User: The target is an antibiotic biosynthesis monooxygenase from Paracoccaceae, possibly a single domain of it. The site combines helices, strands and loops, and the binder is a nanobody, numbered sequentially along its chain.

Target sequence: MPYVISHFFPAGTAAQYEAAMRAMNGALGRIPEGQIAHVAGPVPGGFQVIAIQESKDSWDRFMTEVFAPLMGRGIKGGFTAPPTELAFEATHFYR

Starting nanobody: QVQLVETGGGSVQAGDSLTLSCAASERLSDNFFVGWYRQVPGKEREPVAALNWGTGRTNYADSVEGRFTISRDNAKNTMYLRMSSLKPEDTAVYYCAAIEAYSMFFNIFYWGQGTQVTVSS

What kind of evidence do we have?

Expert: All structures and binding changes are computed, and none is measured. Each variant is compared with the working design, the best one up to that point.

User: Binder Arg57, in CDR2, forms salt bridges with target Asp57 and Asp60, close to the like-charged target Arg61. In what direction, if any, would Arg57 to Lys move binding?

Expert: Downward, by prediction. No reliable pose emerges. Lysine keeps the charge, so arginine's longer reach and forked tip may be what lets it engage both aspartates.

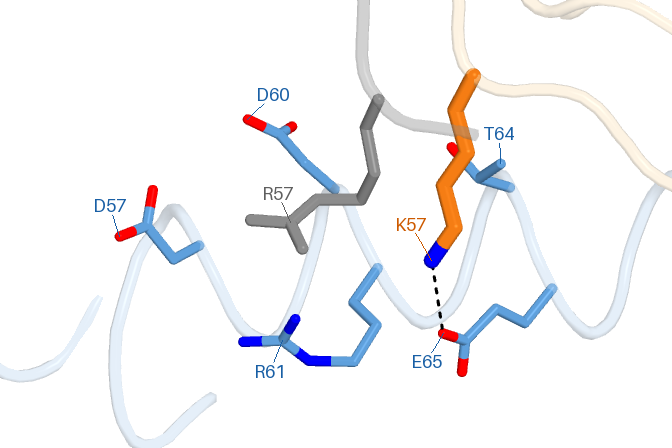
Arg57 to Lys beside target Asp57, Asp60 and Arg61, with the old side chain gray, the new one orange and target residues blue. Throughout, dashed lines are the polar contacts of just the one model drawn; the discussion ignores those that don't recur across predictions.

User: Binder Phe33 rests on target Met63, Thr64 and Phe67, Ala97 has no steady contact, and Ser103 touches target His7. True or false: combining Phe33 to Trp, Ala97 to Phe and Ser103 to Tyr gives looser binding.

Expert: True, it is predicted to bind less tightly, and its placement is uncertain. All three substitutions add bulk, so crowding is plausible, but none can be singled out.

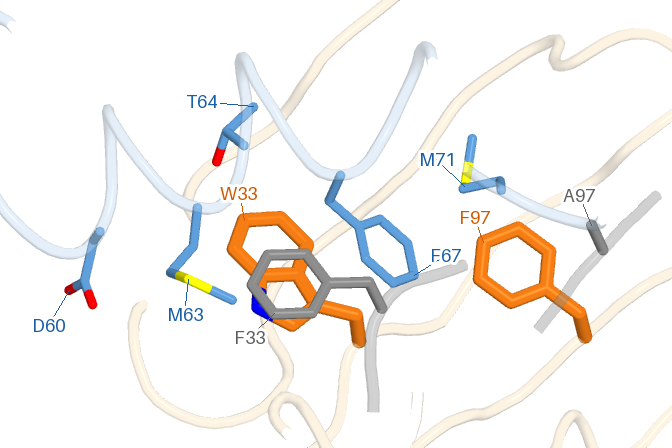
Phe33 to Trp and Ala97 to Phe, with target Met63, Thr64, Phe67 and Met71.

User: Binder Asn52, in CDR2, hydrogen-bonds to target Asp60. Describe how the Asn52 to Tyr variant binds.

Expert: It is modelled as binding more weakly than the working design, without a dependable pose. A long ring probably cannot offer a hydrogen bond where the short amide does.

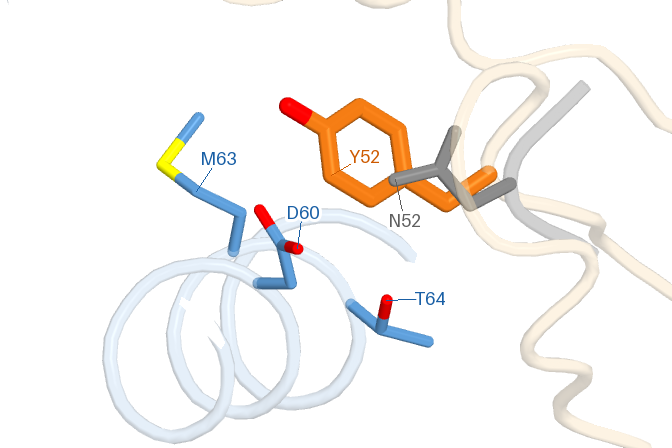
Asn52 to Tyr, with target Asp60, Met63 and Thr64.

User: Binder Thr55 hydrogen-bonds to target Asp60, Thr58 grazes target Thr64, and Tyr102 lies on target Pro82 and Pro83. Would a variant with Thr55 to Leu, Thr58 to Phe and Tyr102 to Arg bind less well?

Expert: Yes, less well in the prediction, which settles on no clear pose. Leucine has no hydroxyl for the aspartate and arginine has no ring for the prolines, though their separate costs are unknown.

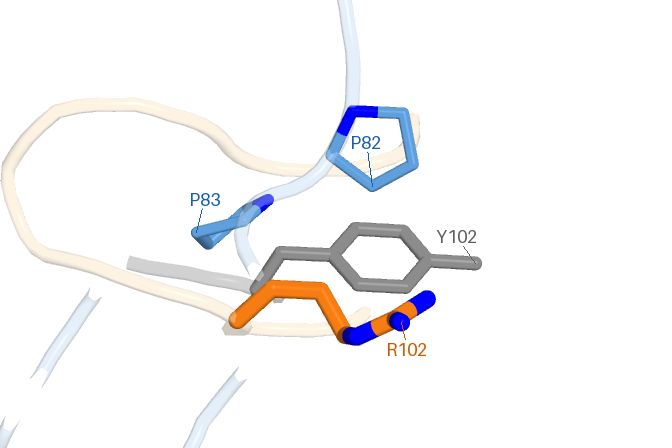
Tyr102 to Arg, with target Pro82 and Pro83.

User: In CDR3, binder Phe105 sits among target Phe9, Tyr17, Ala20, Met21, His38, Val49 and Phe79, while Asn107 touches target Phe67. If we make Phe105 to Gly and Asn107 to Ser, along with Thr58 to Val, do we lose affinity?

Expert: Yes, predicted affinity falls, and the pose is unresolved. Glycine would leave a largely hydrophobic pocket empty, a likely cause that this combination cannot isolate.

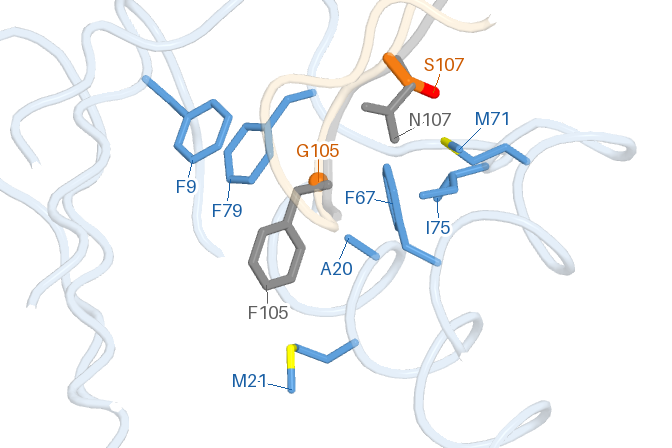
Phe105 to Gly and Asn107 to Ser, with target Phe9, Ala20, Met21, Phe67 and Phe79.

User: Take binder Asn107 alone, still against target Phe67. Which way, if any, would Asn107 to Phe move binding?

Expert: Upward, in the model. The ring keeps target Phe67 and also reaches Leu70 and Ile75, while binder Ser103 gains a hydrogen bond to target His7. This greasy patch probably suits a ring better than a polar amide. Phe107 joins the working design.

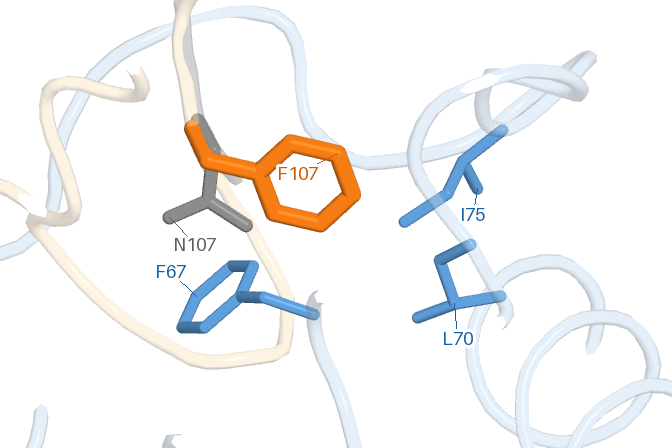
Asn107 to Phe, with target Phe67, Leu70 and Ile75.

User: Binder Phe109, in CDR3, leans on target Met71. True or false: the Phe109 to Tyr variant binds less tightly.

Expert: True, as computed. Tyrosine retains target Met71 and adds Gly72, but binder Ser103 loses touch with target Pro83. The hydroxyl finds no evident partner, though the contacts do not clearly explain the drop.

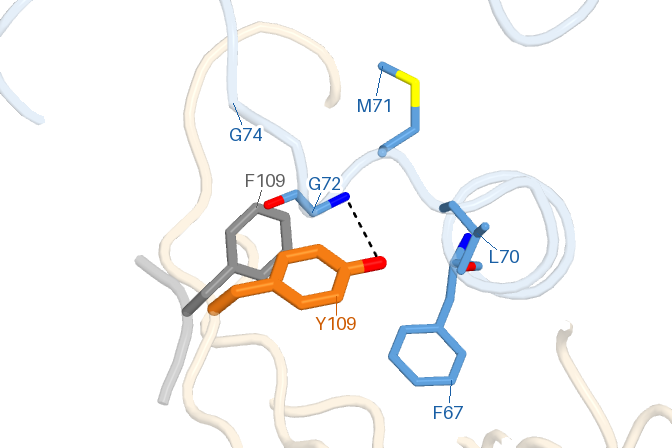
Phe109 to Tyr, with target Phe67, Met71 and Gly72.

User: Binder Phe106 covers the target loop from Phe79 to Pro83, Phe107 fills its hydrophobic patch, and Phe33 meets target Met63, Thr64 and Phe67. Describe binding with Phe33 to Tyr, Phe106 to Glu and Phe107 to Tyr.

Expert: It is expected to be far weaker, and no trustworthy pose is found. Placing a charge against a mostly nonpolar loop is a plausible cause, but the tyrosines may contribute.

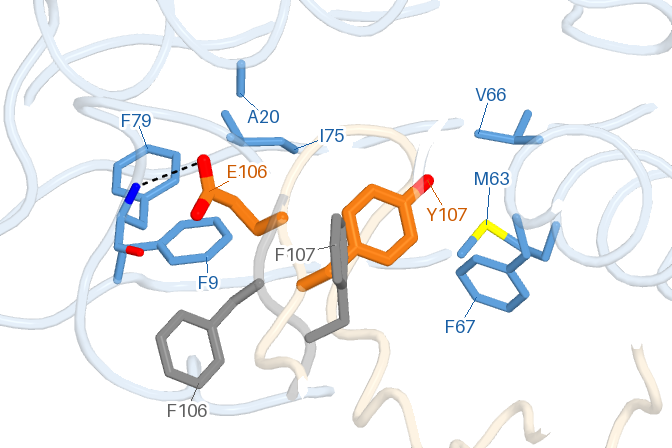
Phe106 to Glu and Phe107 to Tyr, with target Phe9, Phe67, Ile75 and Phe79.

User: Binder Ser103 hydrogen-bonds to target His7 and nestles against Phe9 and Pro83. Would the Ser103 to Arg variant bind less well?

Expert: Yes, far less well by prediction, and the binder cannot be placed reliably. Serine seems to occupy a tight spot with little room for a long, charged side chain.

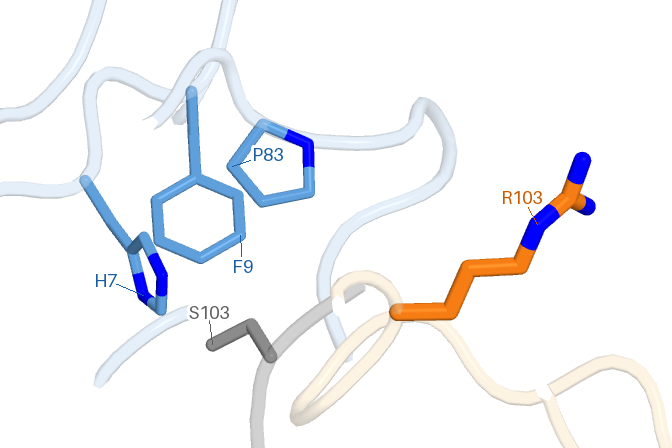
Ser103 to Arg, with target His7, Phe9 and Pro83.

User: Binder Arg57 pairs with target Asp57, Ile99 touches target Phe67 and Met71, and Phe107 touches target Phe67, Leu70 and Ile75. If we make Arg57 to Met, Ile99 to Leu and Phe107 to Tyr, do we lose affinity?

Expert: Yes, computed affinity drops. Met57 lies along target Asp60, Arg61 and Thr64 but cannot form a salt bridge. Leu99 keeps the same partners, and Tyr107 lets go of target Leu70. Either loss might outweigh the hydrogen bonds that binder Tyr37 gains to the target backbone.

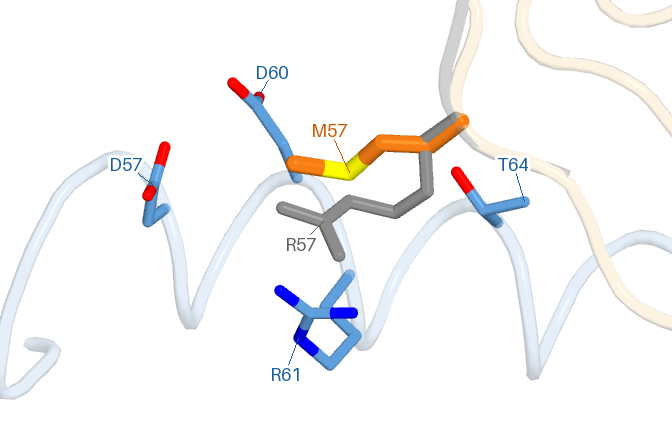
Arg57 to Met, with target Asp57, Asp60, Arg61 and Thr64.

User: Binder Phe33 contacts target Met63, Thr64 and Phe67, Asn59 only brushes target Thr64, Glu65 and Ala68, and Phe109 contacts target Met71. Where would Phe33 to Tyr, Asn59 to Thr and Phe109 to Ile together move binding?

Expert: Upward, according to the prediction. Tyr33 trades target Phe67 for Ala68, Thr59 settles against Glu65, and Ile109 moves onto Gly72. Binder Tyr37, in the framework, gains a hydrogen bond to the backbone of target Ala68. The binder may sit better along this helix, though no single substitution can take the credit. All three carry forward.

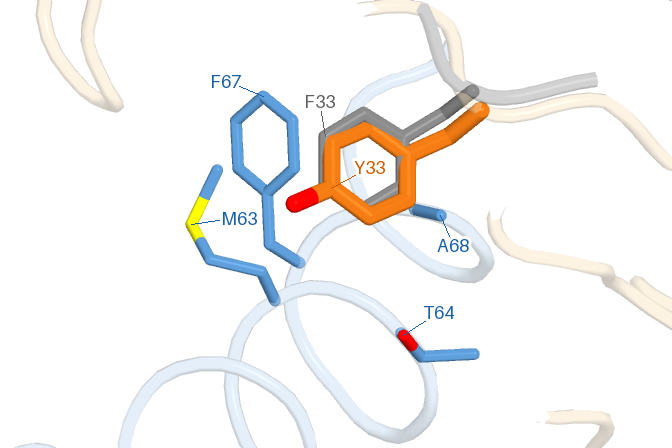
Phe33 to Tyr, with target Met63, Thr64, Phe67 and Ala68.

User: Binder Asn52 hydrogen-bonds to target Asp60 and now also touches Thr64. True or false: the Asn52 to Ile variant binds less tightly.

Expert: True, it is predicted to bind far less tightly, with no convincing pose. Isoleucine is close in size but cannot make the hydrogen bond. Together with the tyrosine result, this suggests the position needs to be both compact and polar.

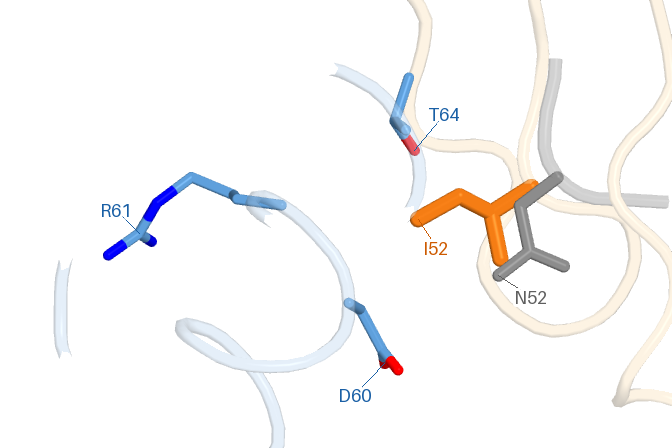
Asn52 to Ile, with target Asp60, Arg61 and Thr64.

User: Binder Ala50, in CDR2, touches target Pro69. Describe how the Ala50 to Met variant binds.

Expert: It binds more tightly in the model. Methionine spans target Ala68 and Pro69, and binder Tyr37 gains hydrogen bonds to the backbone of target Pro69 and Gly72, although binder Ile99 and Ala101 leave target Phe67. The flexible side chain probably fills space that alanine leaves open. Met50 enters the working design.

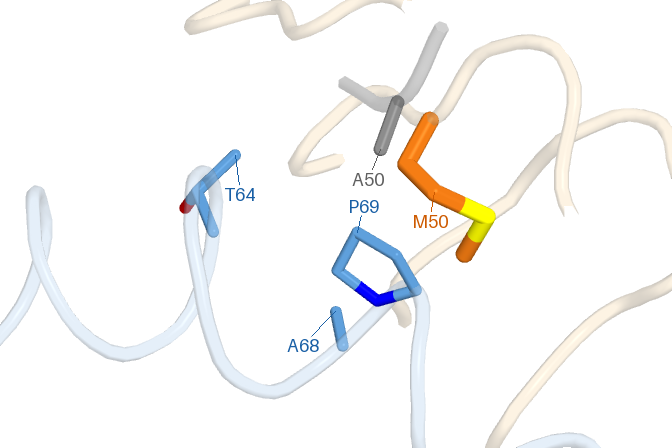
Ala50 to Met, with target Thr64, Ala68 and Pro69.

User: Binder Met50 covers target Ala68 and Pro69. Tyr102 lies on target Pro82 and Pro83 and hydrogen-bonds through its backbone to His7, while Phe107 now meets target Met71, Gly74 and Ile75. Would Met50 to Ala, Tyr102 to Pro and Phe107 to Asn bind less well?

Expert: Yes, the variant is expected to bind far less well. Ala50 and Pro102 hardly reach the target, Asn107 keeps only Met71, and binder Tyr37 loses its bonds to target Pro69 and Gly72. Packing thins in three places at once, so the cost may be shared.

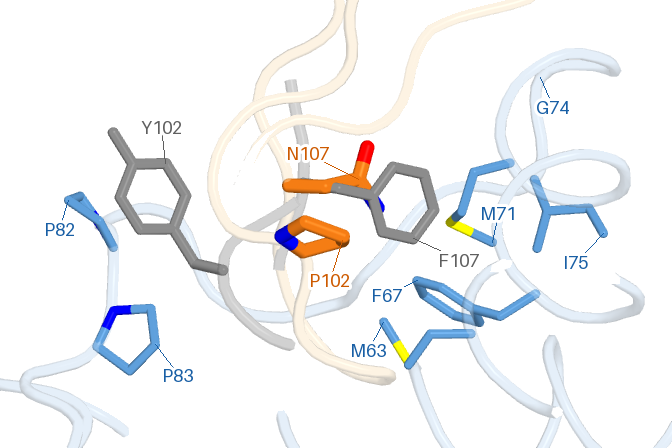
Tyr102 to Pro and Phe107 to Asn, with target Met71, Ile75, Pro82 and Pro83.

User: Binder Phe106 still stretches across target Phe79, Thr80, Ala81, Pro82 and Pro83. If we make Phe106 to Pro, do we lose affinity?

Expert: Yes, predicted affinity falls sharply. Proline only skims target Pro83 and Thr84, the binder shifts, and its Arg57 loses a salt bridge to target Glu65. The broad ring probably anchors CDR3, and proline may also distort that loop.

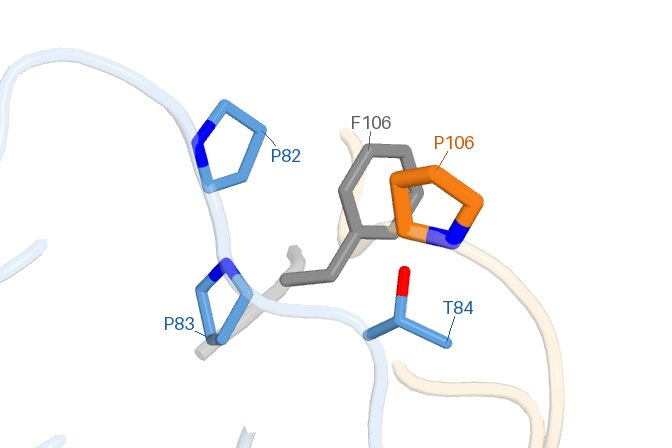
Phe106 to Pro, with the old binder laid onto the new pose, beside target Pro82, Pro83 and Thr84.

User: Return to binder Tyr102, on target Pro82 and Pro83 with its backbone bond to His7. In what direction, if any, would Tyr102 to His move binding?

Expert: Neither; computed binding stays about level. Histidine keeps both prolines without the bond to target His7, which suggests that a flat ring against them matters more than that bond. The working design keeps Tyr102.

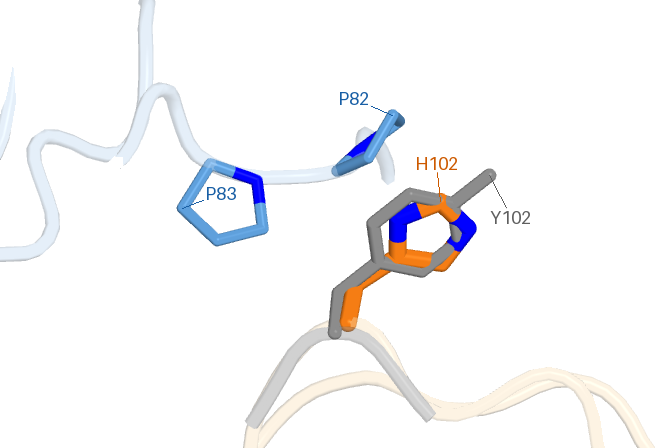
Tyr102 to His, with target Pro82 and Pro83.

User: Binder Tyr33 touches target Met63, Thr64 and Ala68, Met50 touches Ala68 and Pro69, and Thr59 touches Glu65. True or false: combining Tyr33 to Phe, Met50 to Ala and Thr59 to Asn loosens binding.

Expert: True, and the predicted loss is large. Phe33 and Asn59 keep the same partners, but Ala50 makes only glancing contact, and binder Tyr37 again loses its bonds to target Pro69 and Gly72. That fits a supporting role for Met50, though the other reversions may count too.

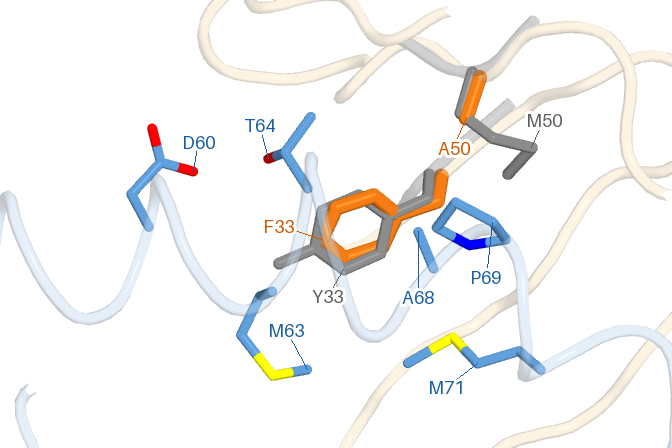
Tyr33 to Phe and Met50 to Ala, with target Met63, Thr64, Ala68 and Pro69.

User: With binder Tyr102 resting on target Pro82 and Pro83, describe how the Tyr102 to Thr variant binds.

Expert: It is modelled as binding far more weakly. Threonine just grazes target His7, Pro82, Pro83 and Glu85, and binder Met104 loses target Pro32. Since histidine is tolerated, the missing ring is the likely reason.

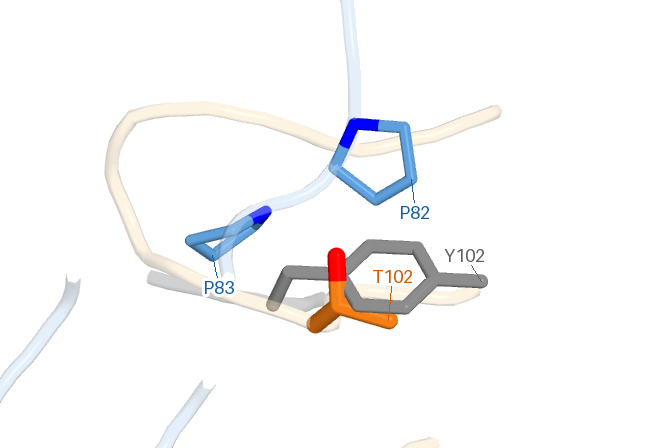
Tyr102 to Thr, with target Pro82 and Pro83.

User: Which design comes out best overall?

Expert: The one carrying Phe33 to Tyr, Ala50 to Met, Asn59 to Thr, Asn107 to Phe and Phe109 to Ile. It is predicted to bind far better than the start, with a confidently modelled interface.

Final sequence: QVQLVETGGGSVQAGDSLTLSCAASERLSDNFYVGWYRQVPGKEREPVAMLNWGTGRTTYADSVEGRFTISRDNAKNTMYLRMSSLKPEDTAVYYCAAIEAYSMFFFIIYWGQGTQVTVSS

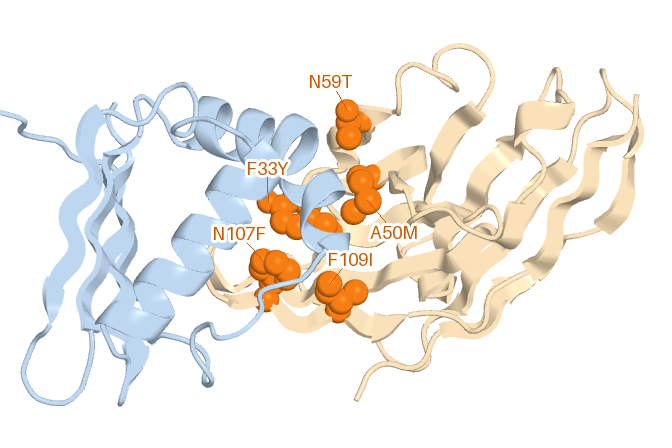
The whole final complex, target pale blue and binder pale orange, with side chains that differ from the start as orange spheres.

User: What does this target want from a binder?

Expert: The predictions favor a hydrophobic CDR3, with a ring at binder position 102 against target Pro82 and Pro83, Phe106 along the same loop, and Phe107 near target Ile75. Binder Met104 and Phe105 are deeply embedded, though neither is varied alone.

Along the target helix, they favor binder Asn52 and Thr55 hydrogen-bonding to target Asp60, Arg57 reaching the acidic residues, and Met50 covering target Ala68 and Pro69 while binder Tyr37 bonds to the nearby backbone. Binder Tyr33, Thr59 and Ile109 are supported as a group.

They argue against bulky or nonpolar replacements for binder Asn52, lysine at 57, arginine at 103, tyrosine at 109, and giving up the rings at 102 and 106.